Substitutions in an antibody Fv against a DUF2249 domain-containing protein

Our target is a DUF2249 domain-containing protein, taken as this sequence: MSNEGKIVELDLRQMPPFERHDKIFEIWESLKPGEAIRIINDHNPKPLHYQFDVEQKGKYEWIDEQSGPKDWIAKIKRI

We start from this antibody Fv, numbered sequentially along each chain: VH: QVQLVQSGAEVKKPGASVKVSCKASGYTFTSDYMHWVRQAPGQGLEWMGYILPSIGKTKYNEKFKGKATMTSDTSASTAYMELSSLRSDDTAVYYCARWEKRGYGMDYWGQGTTVTVSS VL: DIVMTQSPSTLSASVGDRVTITCKASQSVDSYVAWYQQKPGKAPKLLISDASTLQSGVPSRFSGSGSGTEFTLTISSLQPDDFATYFCQQSYKTPLTFGQGTKLEIK

Backbone model:
């Protein structure tokens, strides 16, 4: 079966900010190459994107599926 | 209408323990987080951790692991924090504070419980 | 741990003054900053959440702004009731951390 099909969706709007970062990386660390996490947030995930660019360079692909102004949806694929 | 009422002031000797209670009313206790914050005399605010009563999930500031134990009794809508092996530098006011599941701050606070540790 | 640094530590001002308190984070915290007011012997009171959202019942003379690493709390026209200590707090990562506080005193 295609790895392209496994996407773990996480609606960050359903949890307080102090849970969001930890939950994202808990899921990220469980992903295999070709799998992704899709986050749904009520805030621009710019700091998270920067963290991936610094810490996961060459190991991820970031796809903005919706860029506000109300909700941000990003898919972060493990390479 | 949301109210957090904490247990009264405590005076303890070094080596003892204390259990502070925080009784919640005016909201669904199991829906939201309960945080604990301490304030030593003349000092700022220091986050100790939280409990999510619905599932018993806790998160501690590493500084207080082994010192503080956070629990709750959902049938009594009450959160607890126990401090063990008390020392004089545990002297502080201890606050409980609610954080709504989808909220962005500690919107309701208990009145504080003064714990004094002296020989 | 994310360090929140407030400036100034103490501020003397008169009724009617415009007051600005600054909070700097040691790394980006997005907009996940809250501001609290505390009077002697009392619990803190939430004023501003999510950098700029005014809490219900808080006077409109209070406002917050900022994102990333720099945040401000502004009181547009200081009132006698506003003399207190103010704390910022980040909630981007655990442990949650407060600034050291800014004591606002009457001049």
């Amino acid at each position: 079966m295609s790895n392209e099909g496994k996407i773990v969706e996480l609606d960050l709007r359903q949890m307080p900010p102090f849970e969001r970062h930890d939950k994202i990386f808990e899921i990220w660390e469980s992903l295999k190459p070709g799998e992704a996490i899709r986050i749904i947030n009520d805030h621009n995930p710019k700091p998270l994107h920067y963290q991936f660019d610094v810490e996961q360079k060459g190991k991820y692909e970031w796809i903005d599926e919706q860029s506000g102004p109300k909700d941000w949806i990003a898919k972060i694929k493990r390479i | 209408q949301v109210q957090l009422v904490q247990s009264g002031a405590e005076v303890k000797k070094p080596g003892a323990s204390v259990k502070v209670s925080c009784k919640a009313s005016g909201y669904t206790f199991t829906s939201d987080y309960m945080h604990w914050v301490r304030q030593a005399p003349g000092q700022g605010l220091e986050w100790m951790g939280y409990i999510l009563p619905s599932i018993g999930k806790t998160k501690y500031n590493e500084k207080f692991k082994g010192k503080a134990t956070m629990t709750s009794d959902t049938s009594a809508s009450t959160a607890y924090m126990e401090l063990s092996s008390l020392r004089s530098d545990d002297t502080a006011v201890y606050y409980c504070a609610r954080w709504e599941k989808r909220g962005y701050g500690m919107d309701y606070w208990g009145q504080g419980t003064t714990v004094t540790v002296s020989s | 741990d994310i360090v929140m640094t407030q400036s100034p530590s103490t501020l003397s001002a008169s009724v009617g003054d415009r007051v600005t308190i600054t909070c700097k984070a040691s790394q980006s915290v997005d907009s996940y900053v809250a501001w609290y007011q505390q009077k002697p012997g009392k619990a803190p009171k939430l004023l501003i959440s999510d950098a700029s959202t005014l809490q219900s019942g808080v006077p409109s003379r209070f406002s917050g702004s900022g994102s990333g690493t720099e945040f401000t709390l502004t009181i547009s026209s200081l009132q006698p009731d506003d003399f207190a200590t103010y704390f910022c707090q980040q909630s981007y990562k655990t442990p949650l951390t407060f600034g050291q506080g800014t004591k606002l005193e009457i001049k």

All the structures and binding outcomes here are computer predictions, and none has been measured.

We begin with L:Y32L, where L: marks the binder's light chain, H: its heavy chain, and target residues go without a prefix. The substitution is predicted to be neutral with respect to affinity. The tyrosine, in CDR-L1, rests against target P17 and H43 and hydrogen bonds to R20. Leucine keeps the packing but has no hydroxyl for the bond. Elsewhere, H:Y50 settles against E19 and H:R102 stops packing against Q14. The bond to R20 appears dispensable, but with nothing gained we keep the starting design.

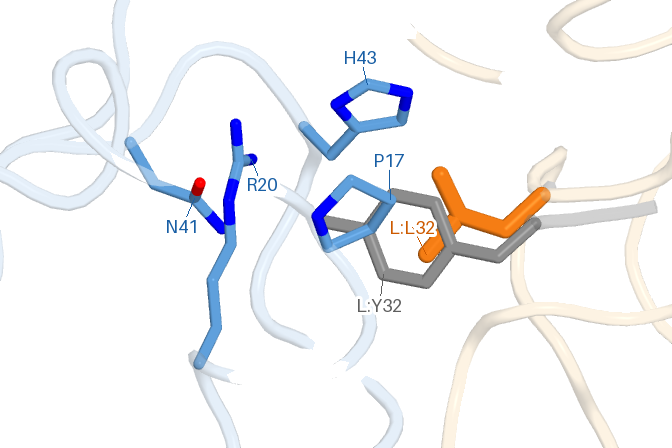
L:Y32L beside target P17, R20, N41 and H43, with the old side chain in gray, the new one in orange and target residues in blue. The close-ups each come from a single predicted structure, whose polar contacts are dashed; the text follows the consensus of the predictions, so the two can differ.

Next comes H:Y33V, in CDR-H1. Our calculations indicate that it disfavors complex formation. This tyrosine lies across target P16, F18 and E19 and hydrogen bonds to E19, while valine reaches only F18. The same shifts at H:Y50 and H:R102 occur as in the last round, so the likely cost is the missing ring and its hydroxyl. We keep the tyrosine.

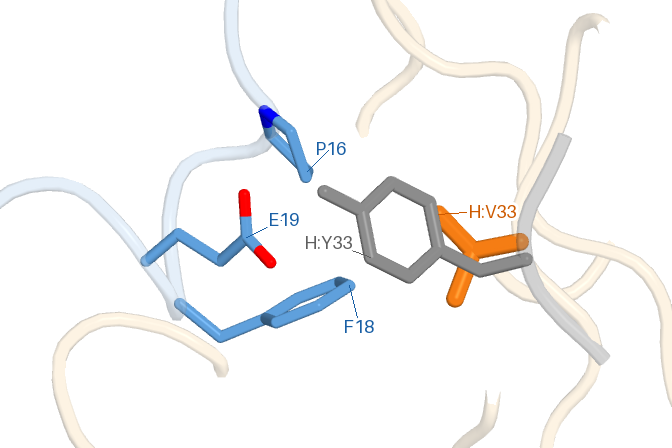
H:Y33V with target P16, F18 and E19.

With H:K101R, in CDR-H3, the modelled complex seems just as tightly bound. Lysine only grazes target Q14, M15 and P16, and arginine does the same. One long, positive side chain replaces another at the fringe of the interface, and we leave the lysine in place.

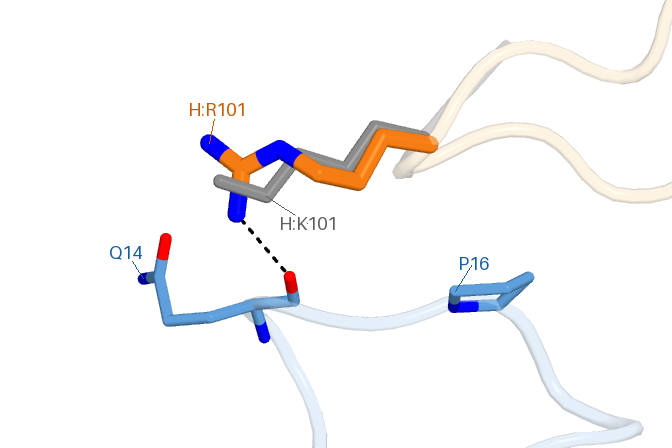
H:K101R with target Q14 and P16.

In the same loop, the H:G103A substitution is predicted to leave affinity about where it was. Glycine and alanine both sit at the edge of contact with target P16 and P17, although L:D50 now loses its packing against H43. There seems to be room for a methyl group but little for it to do, so glycine stays.

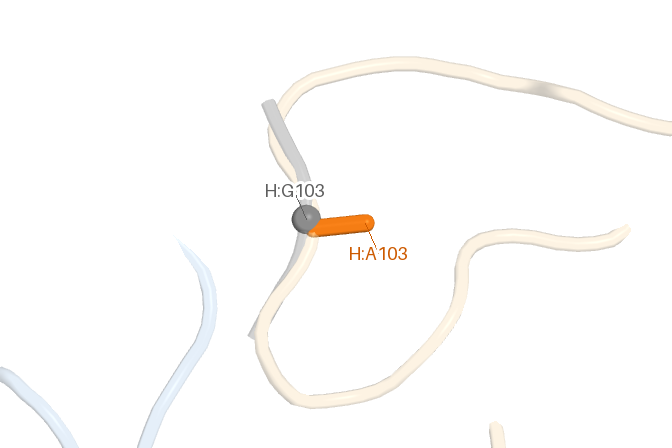
H:G103A, with no target residue close enough to be drawn.

Now we try H:Y50W, which our calculations find neutral toward complex formation. Tyrosine leans on target F18 and hydrogen bonds to E19. Tryptophan gives up that bond and lays its broader ring against both residues. The added packing may offset the lost bond, and the starting sequence remains the best design so far.

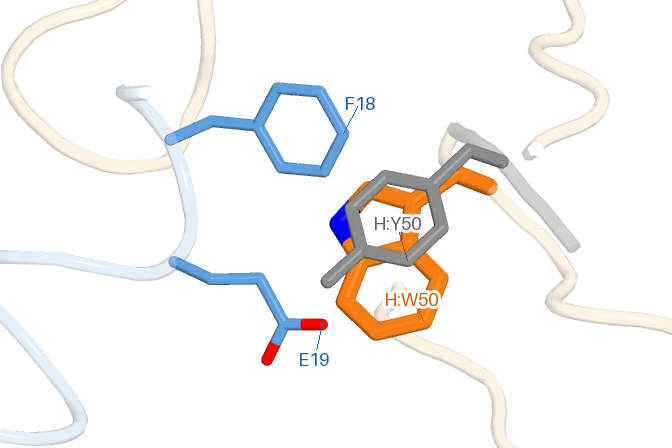
H:Y50W with target F18 and E19.

Back in CDR-H1, with H:Y33G, the modelled complex seems more loosely bound. Glycine keeps none of the tyrosine's hold on target P16, F18 and E19. The salt bridge from H:K57 to E19 also disappears, and a new contact between L:T94 and F18 does not make up the difference. Taken with the valine result, this suggests that the position needs a side chain large enough to span the patch, so tyrosine stays.

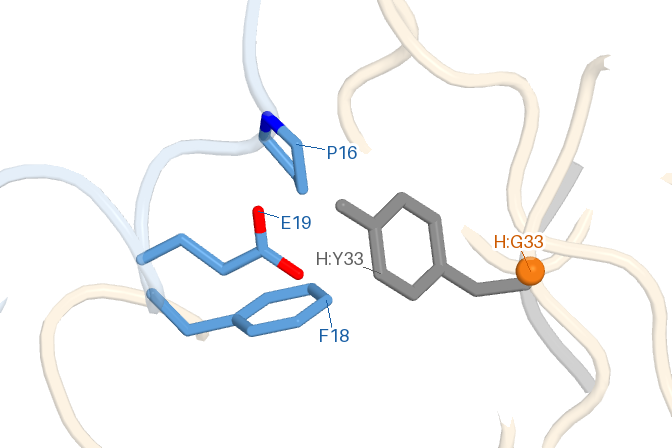
H:Y33G with target P16, F18 and E19.

Over in CDR-L1, the L:D30S substitution is predicted to enhance affinity for the target. Aspartate presses against target P47, whereas the smaller serine only brushes H43, N44 and P47. In CDR-L3, L:T94 also gains a hydrogen bond to D22. Why might less contact help? A carboxylate gives up water to sit against a proline ring and receives no hydrogen bond in return, so serine may relieve that cost. We carry L:D30S forward as the best design so far.

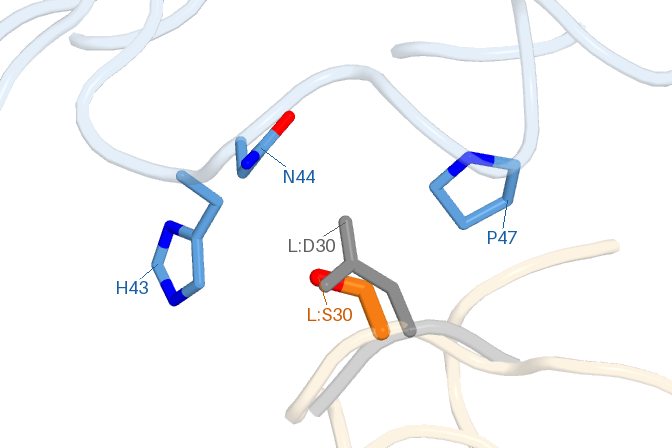
L:D30S with target H43, N44 and P47.

At the same position we now make L:S30Y, and our calculations indicate that it strongly disfavors complex formation. Where serine hardly met the target, tyrosine lies against H43, P45 and P47. Those added contacts do not themselves explain so large a setback, though the ring may crowd this stretch of the target. Across aspartate, serine and tyrosine, the smallest side chain fares best, and we keep it.

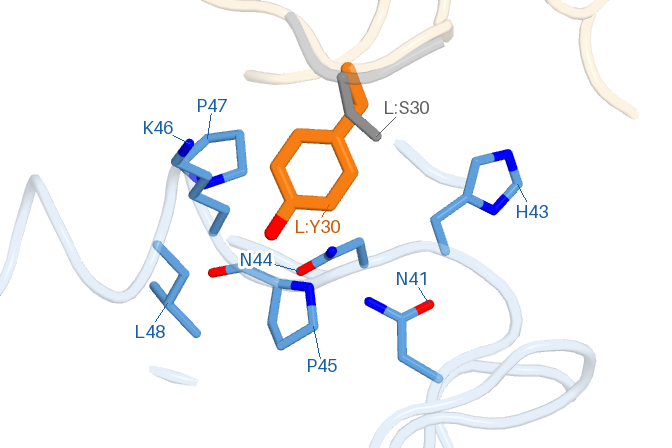
L:S30Y with target N41, H43, N44, P45, K46, P47 and L48.

With L:T94I, the predicted complex seems as tightly bound as before. Threonine's hydrogen bond to target D22 goes, and isoleucine only skims F18 and D22. That bond arrived with L:D30S, so losing it without penalty suggests it was not the main source of the earlier gain. We stay with threonine.

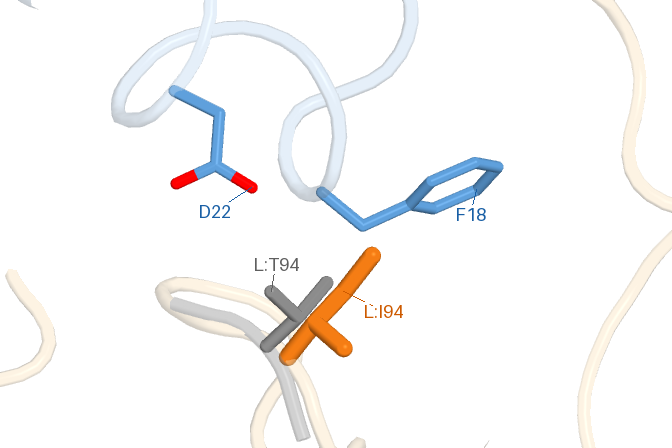
L:T94I with target F18 and D22.

Returning to CDR-H3, the H:W99L substitution reduces predicted affinity. Tryptophan covers target P17 and F18, and aromatic rings generally pair well with both proline and phenylalanine. Leucine keeps F18 but trades P17 for P16. The bond from L:T94 to D22 is lost too, though we have just seen that this need not matter. The cause may lie in how leucine fits here, and we retain tryptophan.

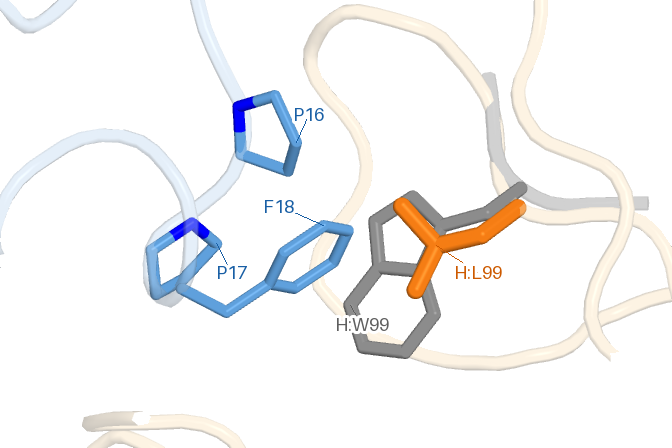
H:W99L with target P16, P17 and F18.

Our next round is L:S31A, which we calculate to be neutral toward complex formation. Serine hydrogen bonds to target H43, and alanine, lacking the hydroxyl, scarcely reaches it. Its neighbor L:Y32, however, picks up hydrogen bonds to N41 and H43, which may compensate. The best design so far is unchanged.

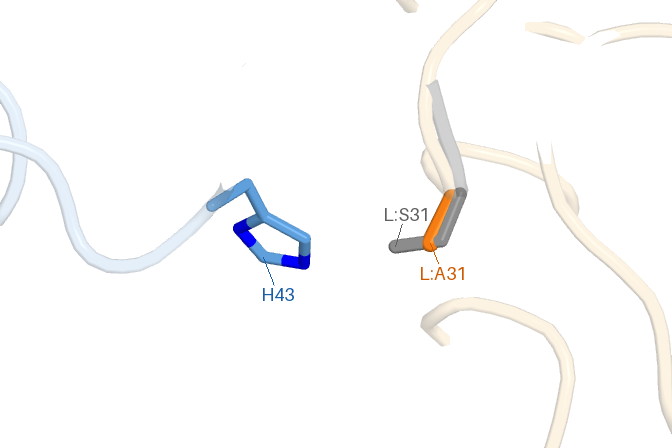
L:S31A with target H43.

With L:S91K, in CDR-L3, the complex seems more loosely bound in the model. The backbone here hydrogen bonds to the backbone of target F18, and lysine preserves that bond while adding contact with P17. Meanwhile H:W99 loses its own contact with P17. In CDR-L1, L:S30 gains packing against P47 and a hydrogen bond to the N44 backbone, and L:Y32 gains one to N41. A plausible reading is that a long, charged side chain intrudes on a nonpolar cluster at a cost these additions cannot repay. Serine stays.

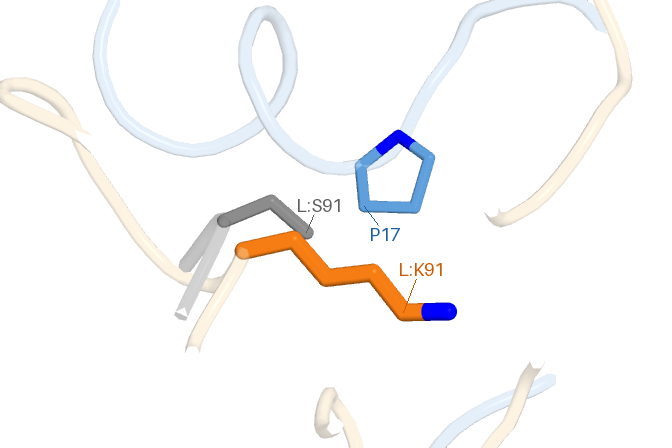
L:S91K with target P17.

The L:S28I substitution, in CDR-L1, is expected to be neutral with respect to affinity. Isoleucine sits against target P47 just as serine does, and the bond from L:T94 to D22 drops out. A more hydrophobic side chain apparently earns nothing here, so we do not adopt it.

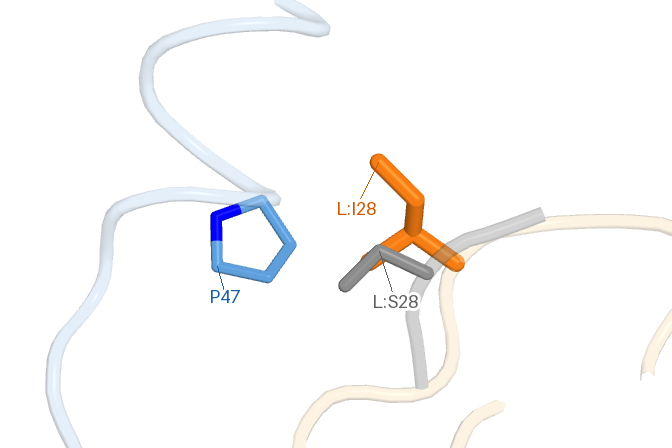
L:S28I with target P47.

At that position we also try L:S28D, and our calculations indicate that it favors complex formation. Aspartate, like serine and isoleucine, rests against target P47, so the contacts do not explain the gain. Target K46 is nearby, and a longer-range attraction to its positive charge could set aspartate apart from the uncharged residues, although no salt bridge is modelled. L:S28D joins L:D30S in the best design so far.

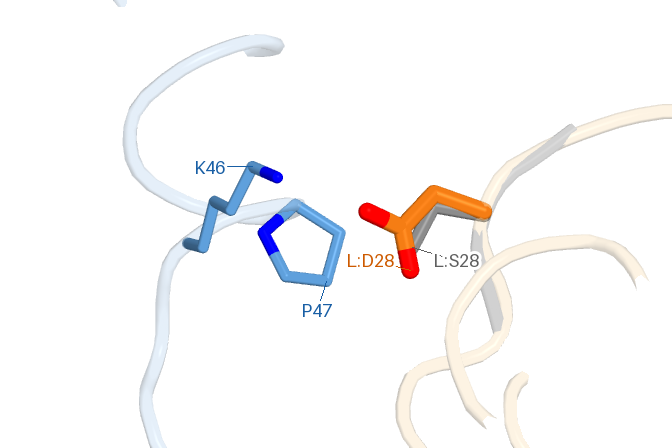
L:S28D with target K46 and P47.

With H:R102L, in CDR-H3, the computed complex seems just as tightly bound. Arginine both lies against target Q14 and hydrogen bonds to it, while leucine keeps only the packing. Neither the bond nor the positive charge appears essential, but we have no gain to carry forward.

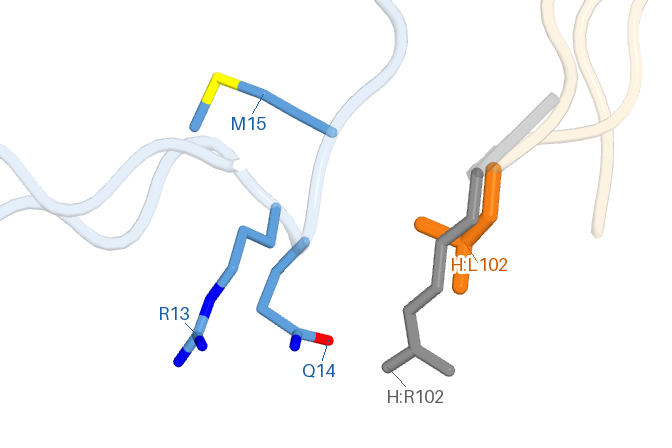
H:R102L with target R13, Q14 and M15.

The H:W99V substitution is predicted to make little difference to affinity. Valine keeps the contact with target F18 and loses tryptophan's contact with P17. That tempers our reading of H:W99L, because losing the ring or the P17 contact cannot alone account for leucine's penalty. Leucine's shape or its approach to P16 may be responsible, but the contacts do not settle it. Tryptophan remains.

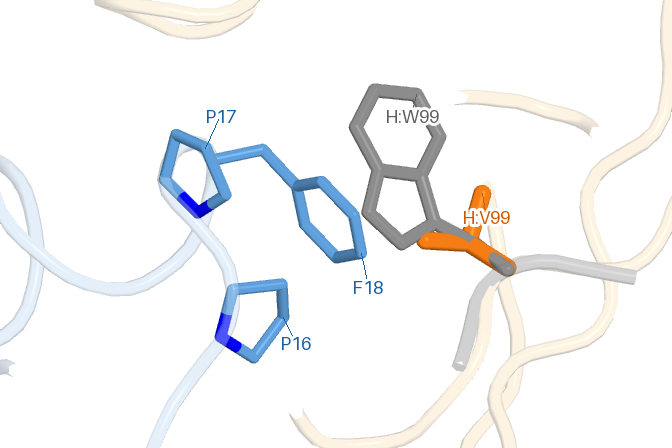
H:W99V with target P16, P17 and F18.

The best design overall therefore carries L:S28D and L:D30S. It is predicted to bind better than the start, and its interface is modelled with confidence.

Here is its sequence: VH: QVQLVQSGAEVKKPGASVKVSCKASGYTFTSDYMHWVRQAPGQGLEWMGYILPSIGKTKYNEKFKGKATMTSDTSASTAYMELSSLRSDDTAVYYCARWEKRGYGMDYWGQGTTVTVSS VL: DIVMTQSPSTLSASVGDRVTITCKASQDVSSYVAWYQQKPGKAPKLLISDASTLQSGVPSRFSGSGSGTEFTLTISSLQPDDFATYFCQQSYKTPLTFGQGTKLEIK

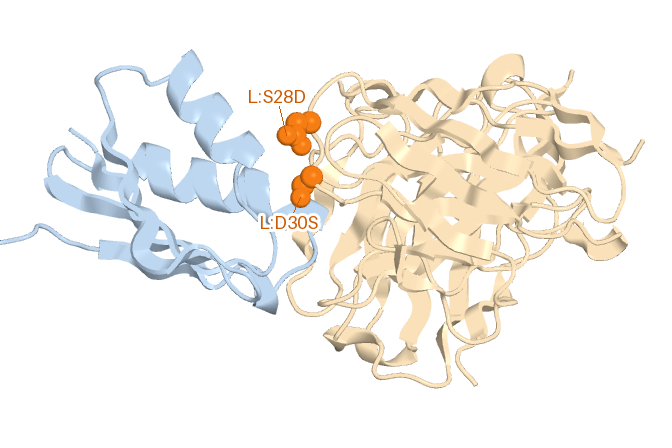
The final complex, with the target in pale blue, the binder in pale orange and the side chains introduced by L:S28D and L:D30S as orange spheres.

So what does this target want from a binder? The predictions favor a largely aromatic surface around target P16, P17 and F18. H:Y33 has the clearest support, since valine and glycine both weaken predicted binding. H:Y50 can also be tryptophan, and H:W99 tolerates valine but not leucine. H:H35, H:Y104 and L:L96 help complete that surface, while H:K57 and H:K59 form salt bridges to target E19 and D22, though none of these is tested by substitution.

Near target H43 through P47, the predictions favor a small, uncharged serine at L:30 and an aspartate at L:28, so the value of a negative charge seems to depend on exactly where it sits. They also favor keeping L:S91 small, with its backbone bonded to F18. The hydrogen bonds from L:S31, L:Y32, L:T94 and H:R102 each appear expendable when removed singly. What the predictions advise against is shrinking H:Y33, placing a long, charged side chain at L:91 and, above all, putting a bulky ring at L:30, even though it touches more of the target.